The starting design was an antibody Fv directed at cytochrome b5 from Bacteroidota. Nothing was tested at the bench, so all structures and binding effects here are model predictions.

Target sequence: MTDLPVFTRSQLALRNGQDKPQIWVAYKGIIYDVTESRLWRNGKHYEHWAGQDLTEELADAPHTAVVFEKFVAVGKLG

Starting design: VH: EVQLVESGGGLVQPGGSLRLSCAASGFSIGNSFMHWVRQAPGKGLEWVAEFDGIENDKYYADSVKGRFTISADTSKNTAYLQMNSLRAEDTAVYYCARDADSDPELGIPKGIAYWGQGTLVTVSS VL: DIQMTQSPSSLSASVGDRVTITCRASQSVFSLLAWYQQKPGKAPKLLIYSASTLQSGVPSRFSGSRSGTDFTLTISSLQPEDFATYYCQQLWGSTYTFGQGTKVEIK

The predicted pose of the binder on its target:
Amino acid sequence: MTDLPVFTRSQLALRNGQDKPQIWVAYKGIIYDVTESRLWRNGKHYEHWAGQDLTEELADAPHTAVVFEKFVAVGKLG
Amino acid sequence: EVQLVESGGGLVQPGGSLRLSCAASGFSIGNSFMHWVRQAPGKGLEWVAEFDGIENDKYYADSVKGRFTISADTSKNTAYLQMNSLRAEDTAVYYCARDADSDPELGIPKGIAYWGQGTLVTVSS
Amino acid sequence: DIQMTQSPSSLSASVGDRVTITCRASQSVFSLLAWYQQKPGKAPKLLIYSASTLQSGVPSRFSGSRSGTDFTLTISSLQPEDFATYYCQQLWGSTYTFGQGTKVEIK
């Protein structure tokens, strides 16, 4: 966990399932790989878009944020 | 004891319509990914449609888009496949199916572990 | 739709033989691939999911592996009850394409 690679916001933004096949989401500084989830298959889940830092969007939905901990962490957001 | 029981198959003319039903028991379809899979006589399996019970989304194979509609009635715990503009190549046994048990919050597919017995649809003049 | 090319279309083998069946995806499906066994007149049975994870109740002689877009089902020692047609299915994206099937016959 502490030795995860650091990615820029531009690198994260490419992992939206369209520009690159991977689907990544950042939350509280950690980037999670949600690529294999059907809930994210269209580059979004409900009204939240992949390839972005969702920390502020999910401030009022902390139970949703706990789900990310079940996914593989692939990096830190720089 | 998960059970899936299909009904509604039969003989229909080309251009006609038919509605298949899938009565589910032992689980709630509102928390499941439901599928229709068909198999023409002597042929392989062909995935037809998915109903995403979590986000209430629907997905279709290219061969049936615009002609078939998957739906669900959670109060009856029943899934449906409305088939319109039927063609001879739609002749098949149609299976109702459900993904293997998985964490619905993750949504990671595990493949289809639960299958009905199938219902035959024959499209012929 | 993603194409799944399954090979061979059929094979003959003896009880005790090691049997290998492959599927190739036309693009990356990550590890989202399942293997099924189907006997005549019956619905398919899930054997392997996530490319290599054995479904509950499936004998350990079945195994799956992935190398890129190539996936392999192996039966380490074929048994008489393993006569069947085997299908792979990719589960990536919005359509869930099956391979065309491999019929396994005993000599």

Numbering runs sequentially along each chain. H: and L: mark the binder's heavy and light chains, and unprefixed residues belong to the target.

The Fv sat mostly on target loops. H:E50 and H:D99 formed salt bridges with R38, as did H:E50 and H:D52 with R41. CDR-H3 ran alongside S37 and R38 and reached F71 and the helical residue K70. CDR-H2 met L39, H45 and Y46, while CDR-L1 covered P21, T35 and E36.

## Candidate 1

The changes were H:L106F + L:F30L. H:L106 in CDR-H3 had rested against K70 and F71, and L:F30 in CDR-L1 against P21, T35 and E36. The candidate ranked lower than the starting design. H:F106 kept the leucine's contacts, but L:L30 reached only E36, and the H:E105 salt bridge to K70 disappeared. Reduced light-chain coverage or crowding near K70 could have been responsible.

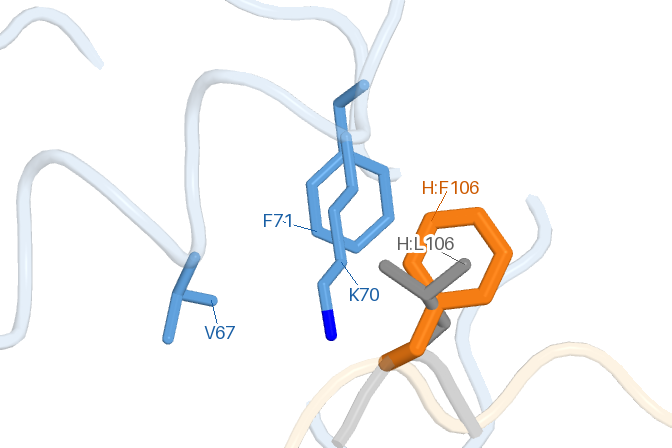
H:L106F beside V67, K70 and F71, with the old side chain gray, the new one orange and target residues blue. Dashes in these pictures mark polar contacts in a single prediction; only those that persist from model to model count as bonds in the text.

## Candidate 2

H:D103T + L:F30S replaced an aspartate paired with K70 and the ring covering P21, T35 and E36. Predicted affinity was essentially unchanged. H:T103 found no lasting partner, while L:S30 hydrogen-bonded to E36. That bond, with new ones from H:D57 to N42 and H:Y59 to R41, may have offset the losses.

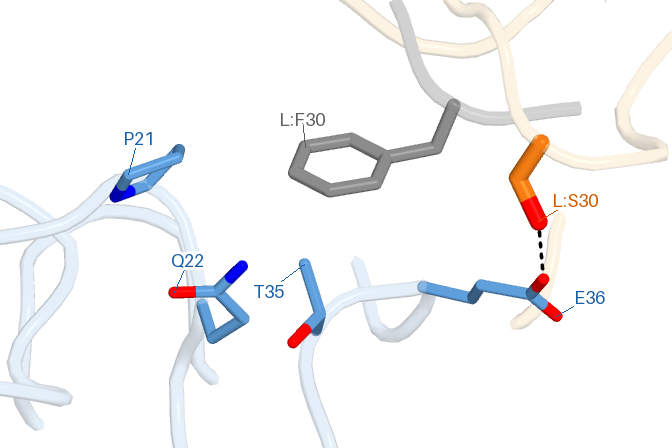
L:F30S with target residues P21, Q22, T35 and E36.

## Candidate 3

H:D103E + H:G107T altered the same K70 partner and a CDR-H3 glycine whose backbone hydrogen-bonded to R38. Binding was predicted to weaken. The complex could not be modelled reliably, so contacts offered no explanation. Threonine branches close to the backbone and might have strained the loop, but the longer acid could also have contributed.

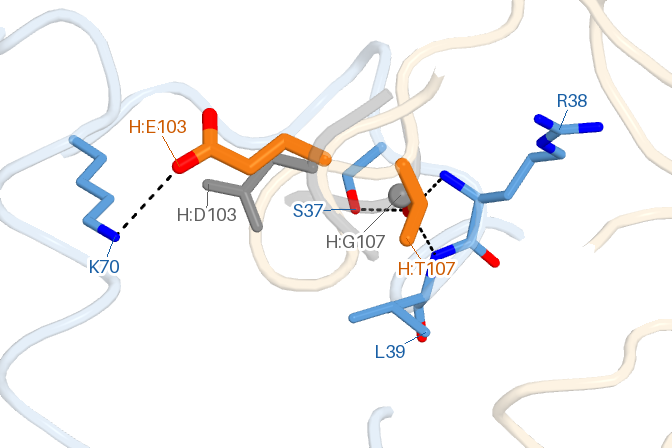
H:G107T and H:D103E with S37, R38, L39 and K70.

## Candidate 4

H:I108N put an amide in place of a CDR-H3 isoleucine lying against E36 and F71. The candidate ranked level with the starting design. H:N108 still met E36 but no longer F71, and L:W92 left T35. These contacts were apparently dispensable, perhaps because H:L106 still covered F71.

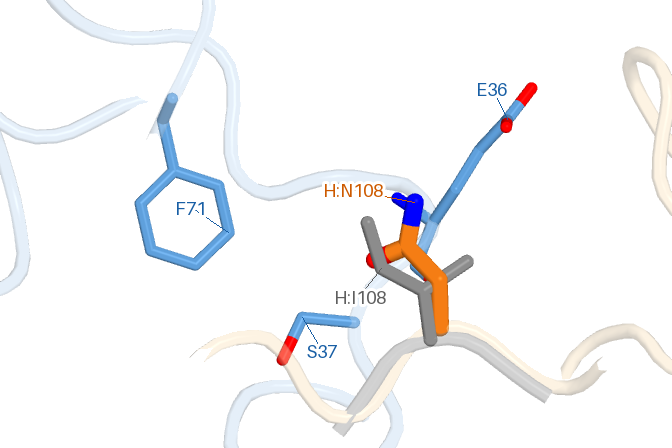
H:I108N near E36, S37 and F71.

## Candidate 5

In H:F33I + L:S94D, the CDR-H1 phenylalanine had leaned on R38, and the CDR-L3 serine had only grazed R41 and N42. Predicted binding held steady. H:I33 stayed against R38, and L:D94 merely brushed R41 despite its complementary charge. H:E50 and H:D52 lost their salt bridges to R41, possibly compensated by new hydrogen bonds from H:Y59 to R41 and L:Y96 to R38.

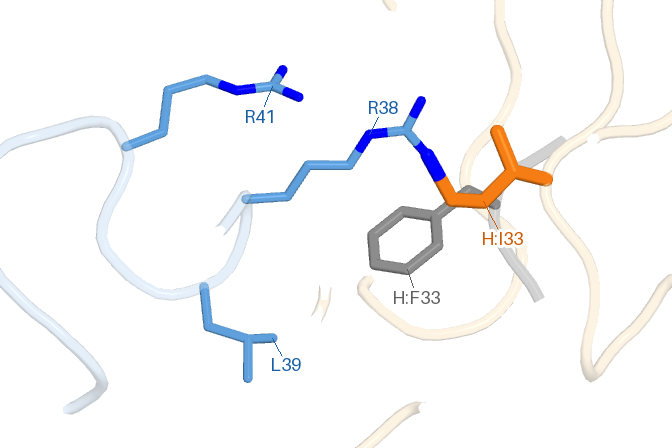
H:F33I with R38, L39 and R41.

## Candidate 6

H:G107M added a side chain where glycine had bound R38 through its backbone alone. The complex was predicted to be about as stable as before. Methionine preserved the backbone-to-backbone hydrogen bond and reached L39, while H:I54 lost touch with L39. There was evidently room for a flexible side chain, though it may simply have traded one contact for another.

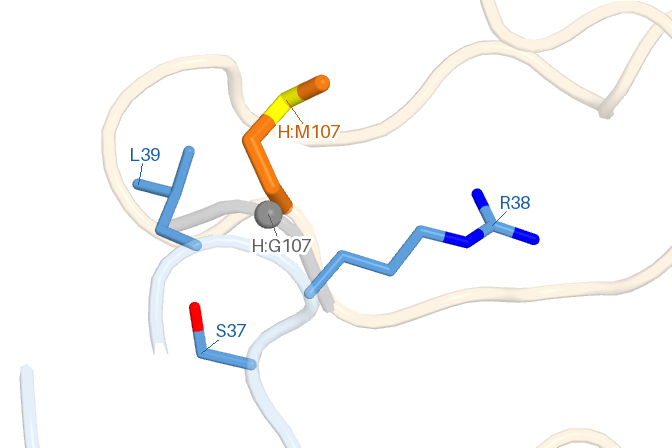
H:G107M alongside S37, R38 and L39.

## Candidate 7

This candidate combined H:E55Q + H:L106I + H:G107Q. H:E55 in CDR-H2 had touched L39 and Y46 and hydrogen-bonded to H45. H:L106 had covered K70 and F71 with its backbone bonded to S37, and H:G107 had held R38.

Predicted affinity rose, and this became the current lead. H:Q55 now hydrogen-bonded to the L39 backbone, H:I106 retained the leucine's contacts, and H:Q107 lay against L39 while keeping the backbone pairing with R38. Engaging L39 through both glutamines may have helped, although no single change could be credited.

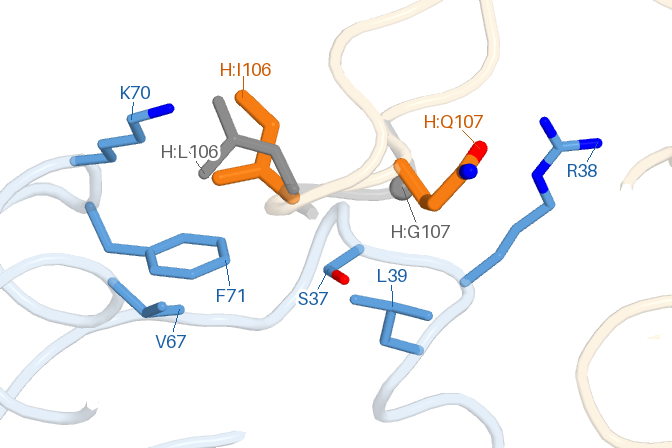
H:L106I and H:G107Q with S37, R38, L39, V67, K70 and F71.

## Candidate 8

H:F33Y + L:W92F exchanged aromatic residues. H:F33 had rested on R38, and L:W92 in CDR-L3 by now lay against P21. The pair was predicted to strengthen binding and was carried forward in a new lead. H:Y33 remained on R38, whereas L:F92 only skimmed P21 and T35. Elsewhere, H:Q55 gained contact with Y46 and L:F30 with Q22, so the benefit may have come from neighbouring loops settling closer.

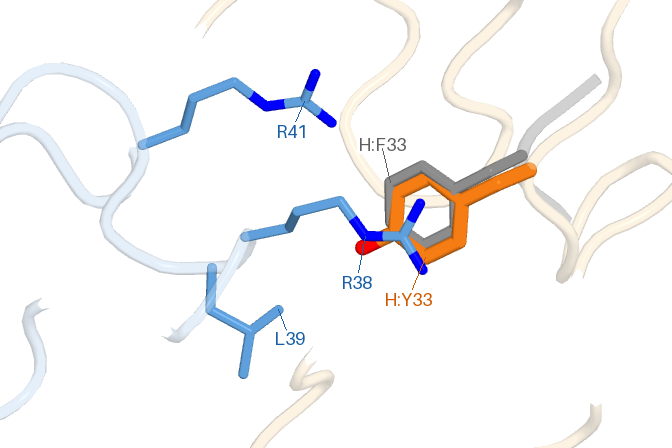
H:F33Y next to R38, L39 and R41.

## Candidate 9

H:Q107Y + H:P109E replaced the glutamine touching R38 and L39 and a CDR-H3 proline resting on R38. These changes were predicted to destabilize the complex relative to the current lead. H:Y107 contacted both R38 and L39, and H:E109 made a salt bridge to R38, but H:D52 lost R41 and H:E105 sat less closely against K70. The bulky ring or the loss of proline's rigidity may have cost more than the ion pair returned.

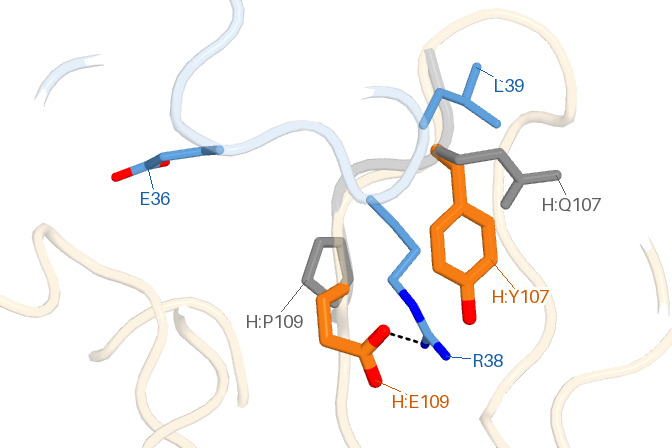
H:Q107Y and H:P109E with E36, R38 and L39.

## Candidate 10

H:E50N + H:D52Q + H:D99W changed acids in CDR-H2 and CDR-H3. H:E50 had paired with both R38 and R41, H:D52 with R41, and H:D99 with R38. Predicted affinity fell sharply, and no trustworthy binding arrangement emerged. The arginines had probably lost essential countercharge, though the large tryptophan might also have obstructed them.

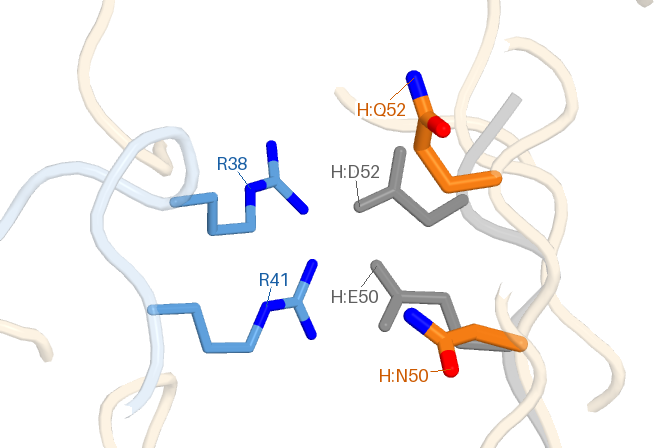
H:E50N and H:D52Q near R38 and R41, with the variant overlaid on the earlier design's pose.

## Candidate 11

H:D52E lengthened the CDR-H2 acid that formed a salt bridge with R41. It ranked below the current lead. H:E52 made no persistent target contact, and H:Q55 lost its bond to the L39 backbone, although H:Q107 gained one to R38. The extra methylene probably misplaced the carboxylate and disturbed the surrounding loop.

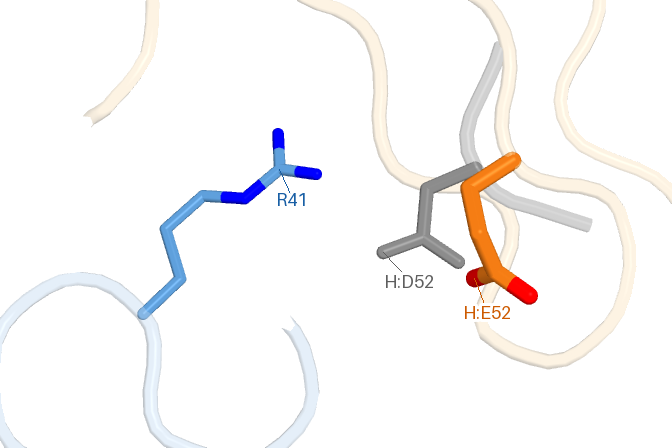
H:D52E beside R41.

## Candidate 12

L:S94L substituted a serine that, in the current lead, hydrogen-bonded to N42. The ranking hardly moved. The leucine lay against N42 and bonded to R41 through its backbone, and L:Y96 settled against R41 as the H:D52 salt bridge was lost. Gains and losses seemed to cancel.

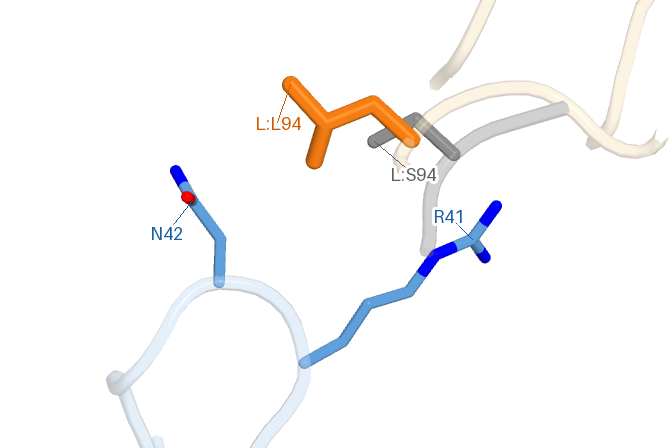
L:S94L with R41 and N42.

## Candidate 13

The changes were H:E50D + L:S94H + L:Y96E. H:E50 had bridged R38 and R41, while in CDR-L3, L:S94 had hydrogen-bonded to N42 and L:Y96 to R41. The candidate ranked far lower, and its placement on the target was too uncertain to interpret. Added negative charge was not enough: the shorter acid may have fallen short of the arginines, or R41 may have needed the tyrosine.

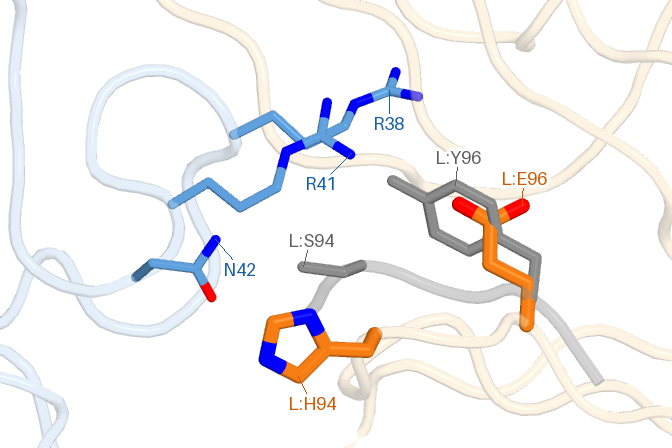
L:S94H and L:Y96E near R38, R41 and N42, with the variant superimposed on the earlier design's pose.

## Candidate 14

H:H35D introduced an acid where a CDR-H1 histidine had made only glancing contact with R38. It was predicted to stabilize the complex and became the current lead. H:D35 itself had no steady target partner. However, H:I54 gained a backbone hydrogen bond to Y46, L:S94 gained one to R41, and L:Y96 moved against R38, while H:D52 let go of R41. The effect was probably indirect, through extra room or a more negative environment near R38.

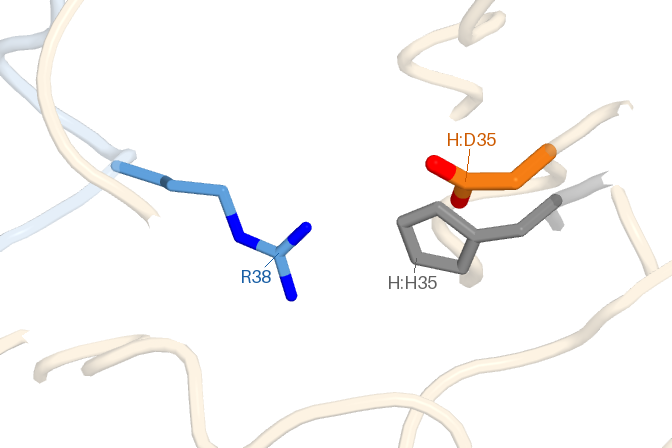
H:H35D near R38.

## Candidate 15

H:D99E + L:F30L + L:F92L lengthened an acid paired with R38 and replaced two rings. L:F30 had covered P21, Q22, T35 and E36, and L:F92 had lightly touched P21 and T35. Predicted affinity dropped below that of the current lead. H:E99 kept the salt bridge, but L:L30 reached only E36, L:L92 just grazed T35, and L:S31 lost its backbone bond to E36. Thinner light-chain coverage was a plausible cause, echoing candidate 1, though L:F30L was never tried alone.

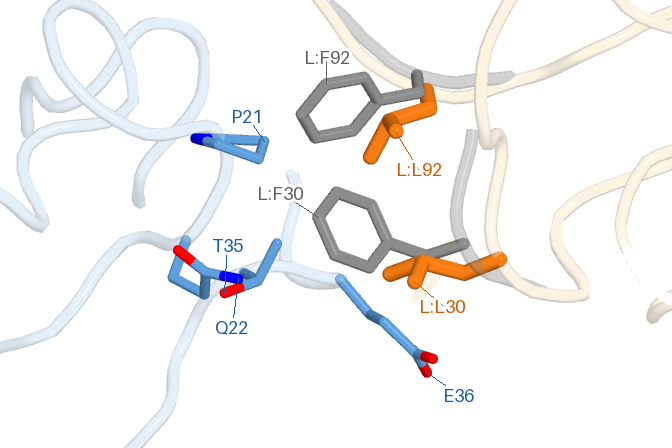
L:F30L and L:F92L with P21, Q22, T35 and E36.

## The final design

Candidate 14 was the best overall, carrying H:F33Y + H:H35D + H:E55Q + H:L106I + H:G107Q + L:W92F. It ranked far higher than the starting design, and its interface was predicted with confidence.

Final design: VH: EVQLVESGGGLVQPGGSLRLSCAASGFSIGNSYMDWVRQAPGKGLEWVAEFDGIQNDKYYADSVKGRFTISADTSKNTAYLQMNSLRAEDTAVYYCARDADSDPEIQIPKGIAYWGQGTLVTVSS VL: DIQMTQSPSSLSASVGDRVTITCRASQSVFSLLAWYQQKPGKAPKLLIYSASTLQSGVPSRFSGSRSGTDFTLTISSLQPEDFATYYCQQLFGSTYTFGQGTKVEIK

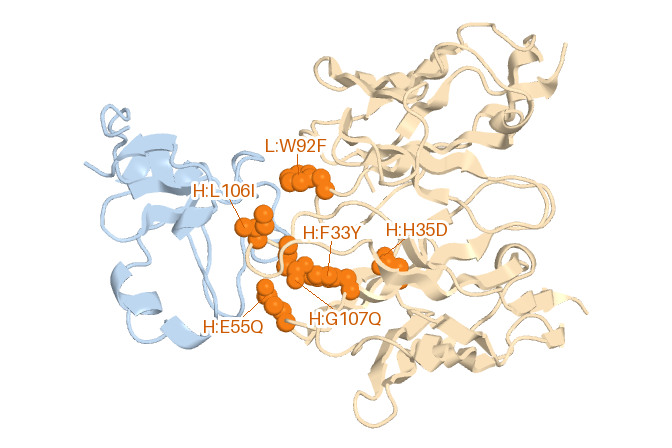
The whole final complex, with the target pale blue, the binder pale orange and side chains that differ from the start as orange spheres.

## What the target wants

The predictions favored a pocket of acids and tyrosines around R38 and R41: glutamate at H:50, aspartate at H:99 and the nearby H:35, and tyrosine at H:33, H:59 and L:96. Aspartate was preferable to glutamate at H:52, even though its salt bridge proved expendable.

In CDR-H3, they favored backbone hydrogen bonds to S37 and R38, an aliphatic H:106 against K70 and F71, and an unbranched, flexible H:107 reaching L39. The best design also used acids at H:103 and H:105 for K70, glutamine at H:55 for L39 and Y46, and phenylalanine at L:30 across P21, Q22, T35 and E36. H:108 and L:94 tolerated substitution.

The main thing to avoid was reworking several partners of the arginines at once. Leucine at L:30, threonine or tyrosine at H:107, and glutamate at H:109 also appeared only in lower-ranked candidates, though always alongside other changes.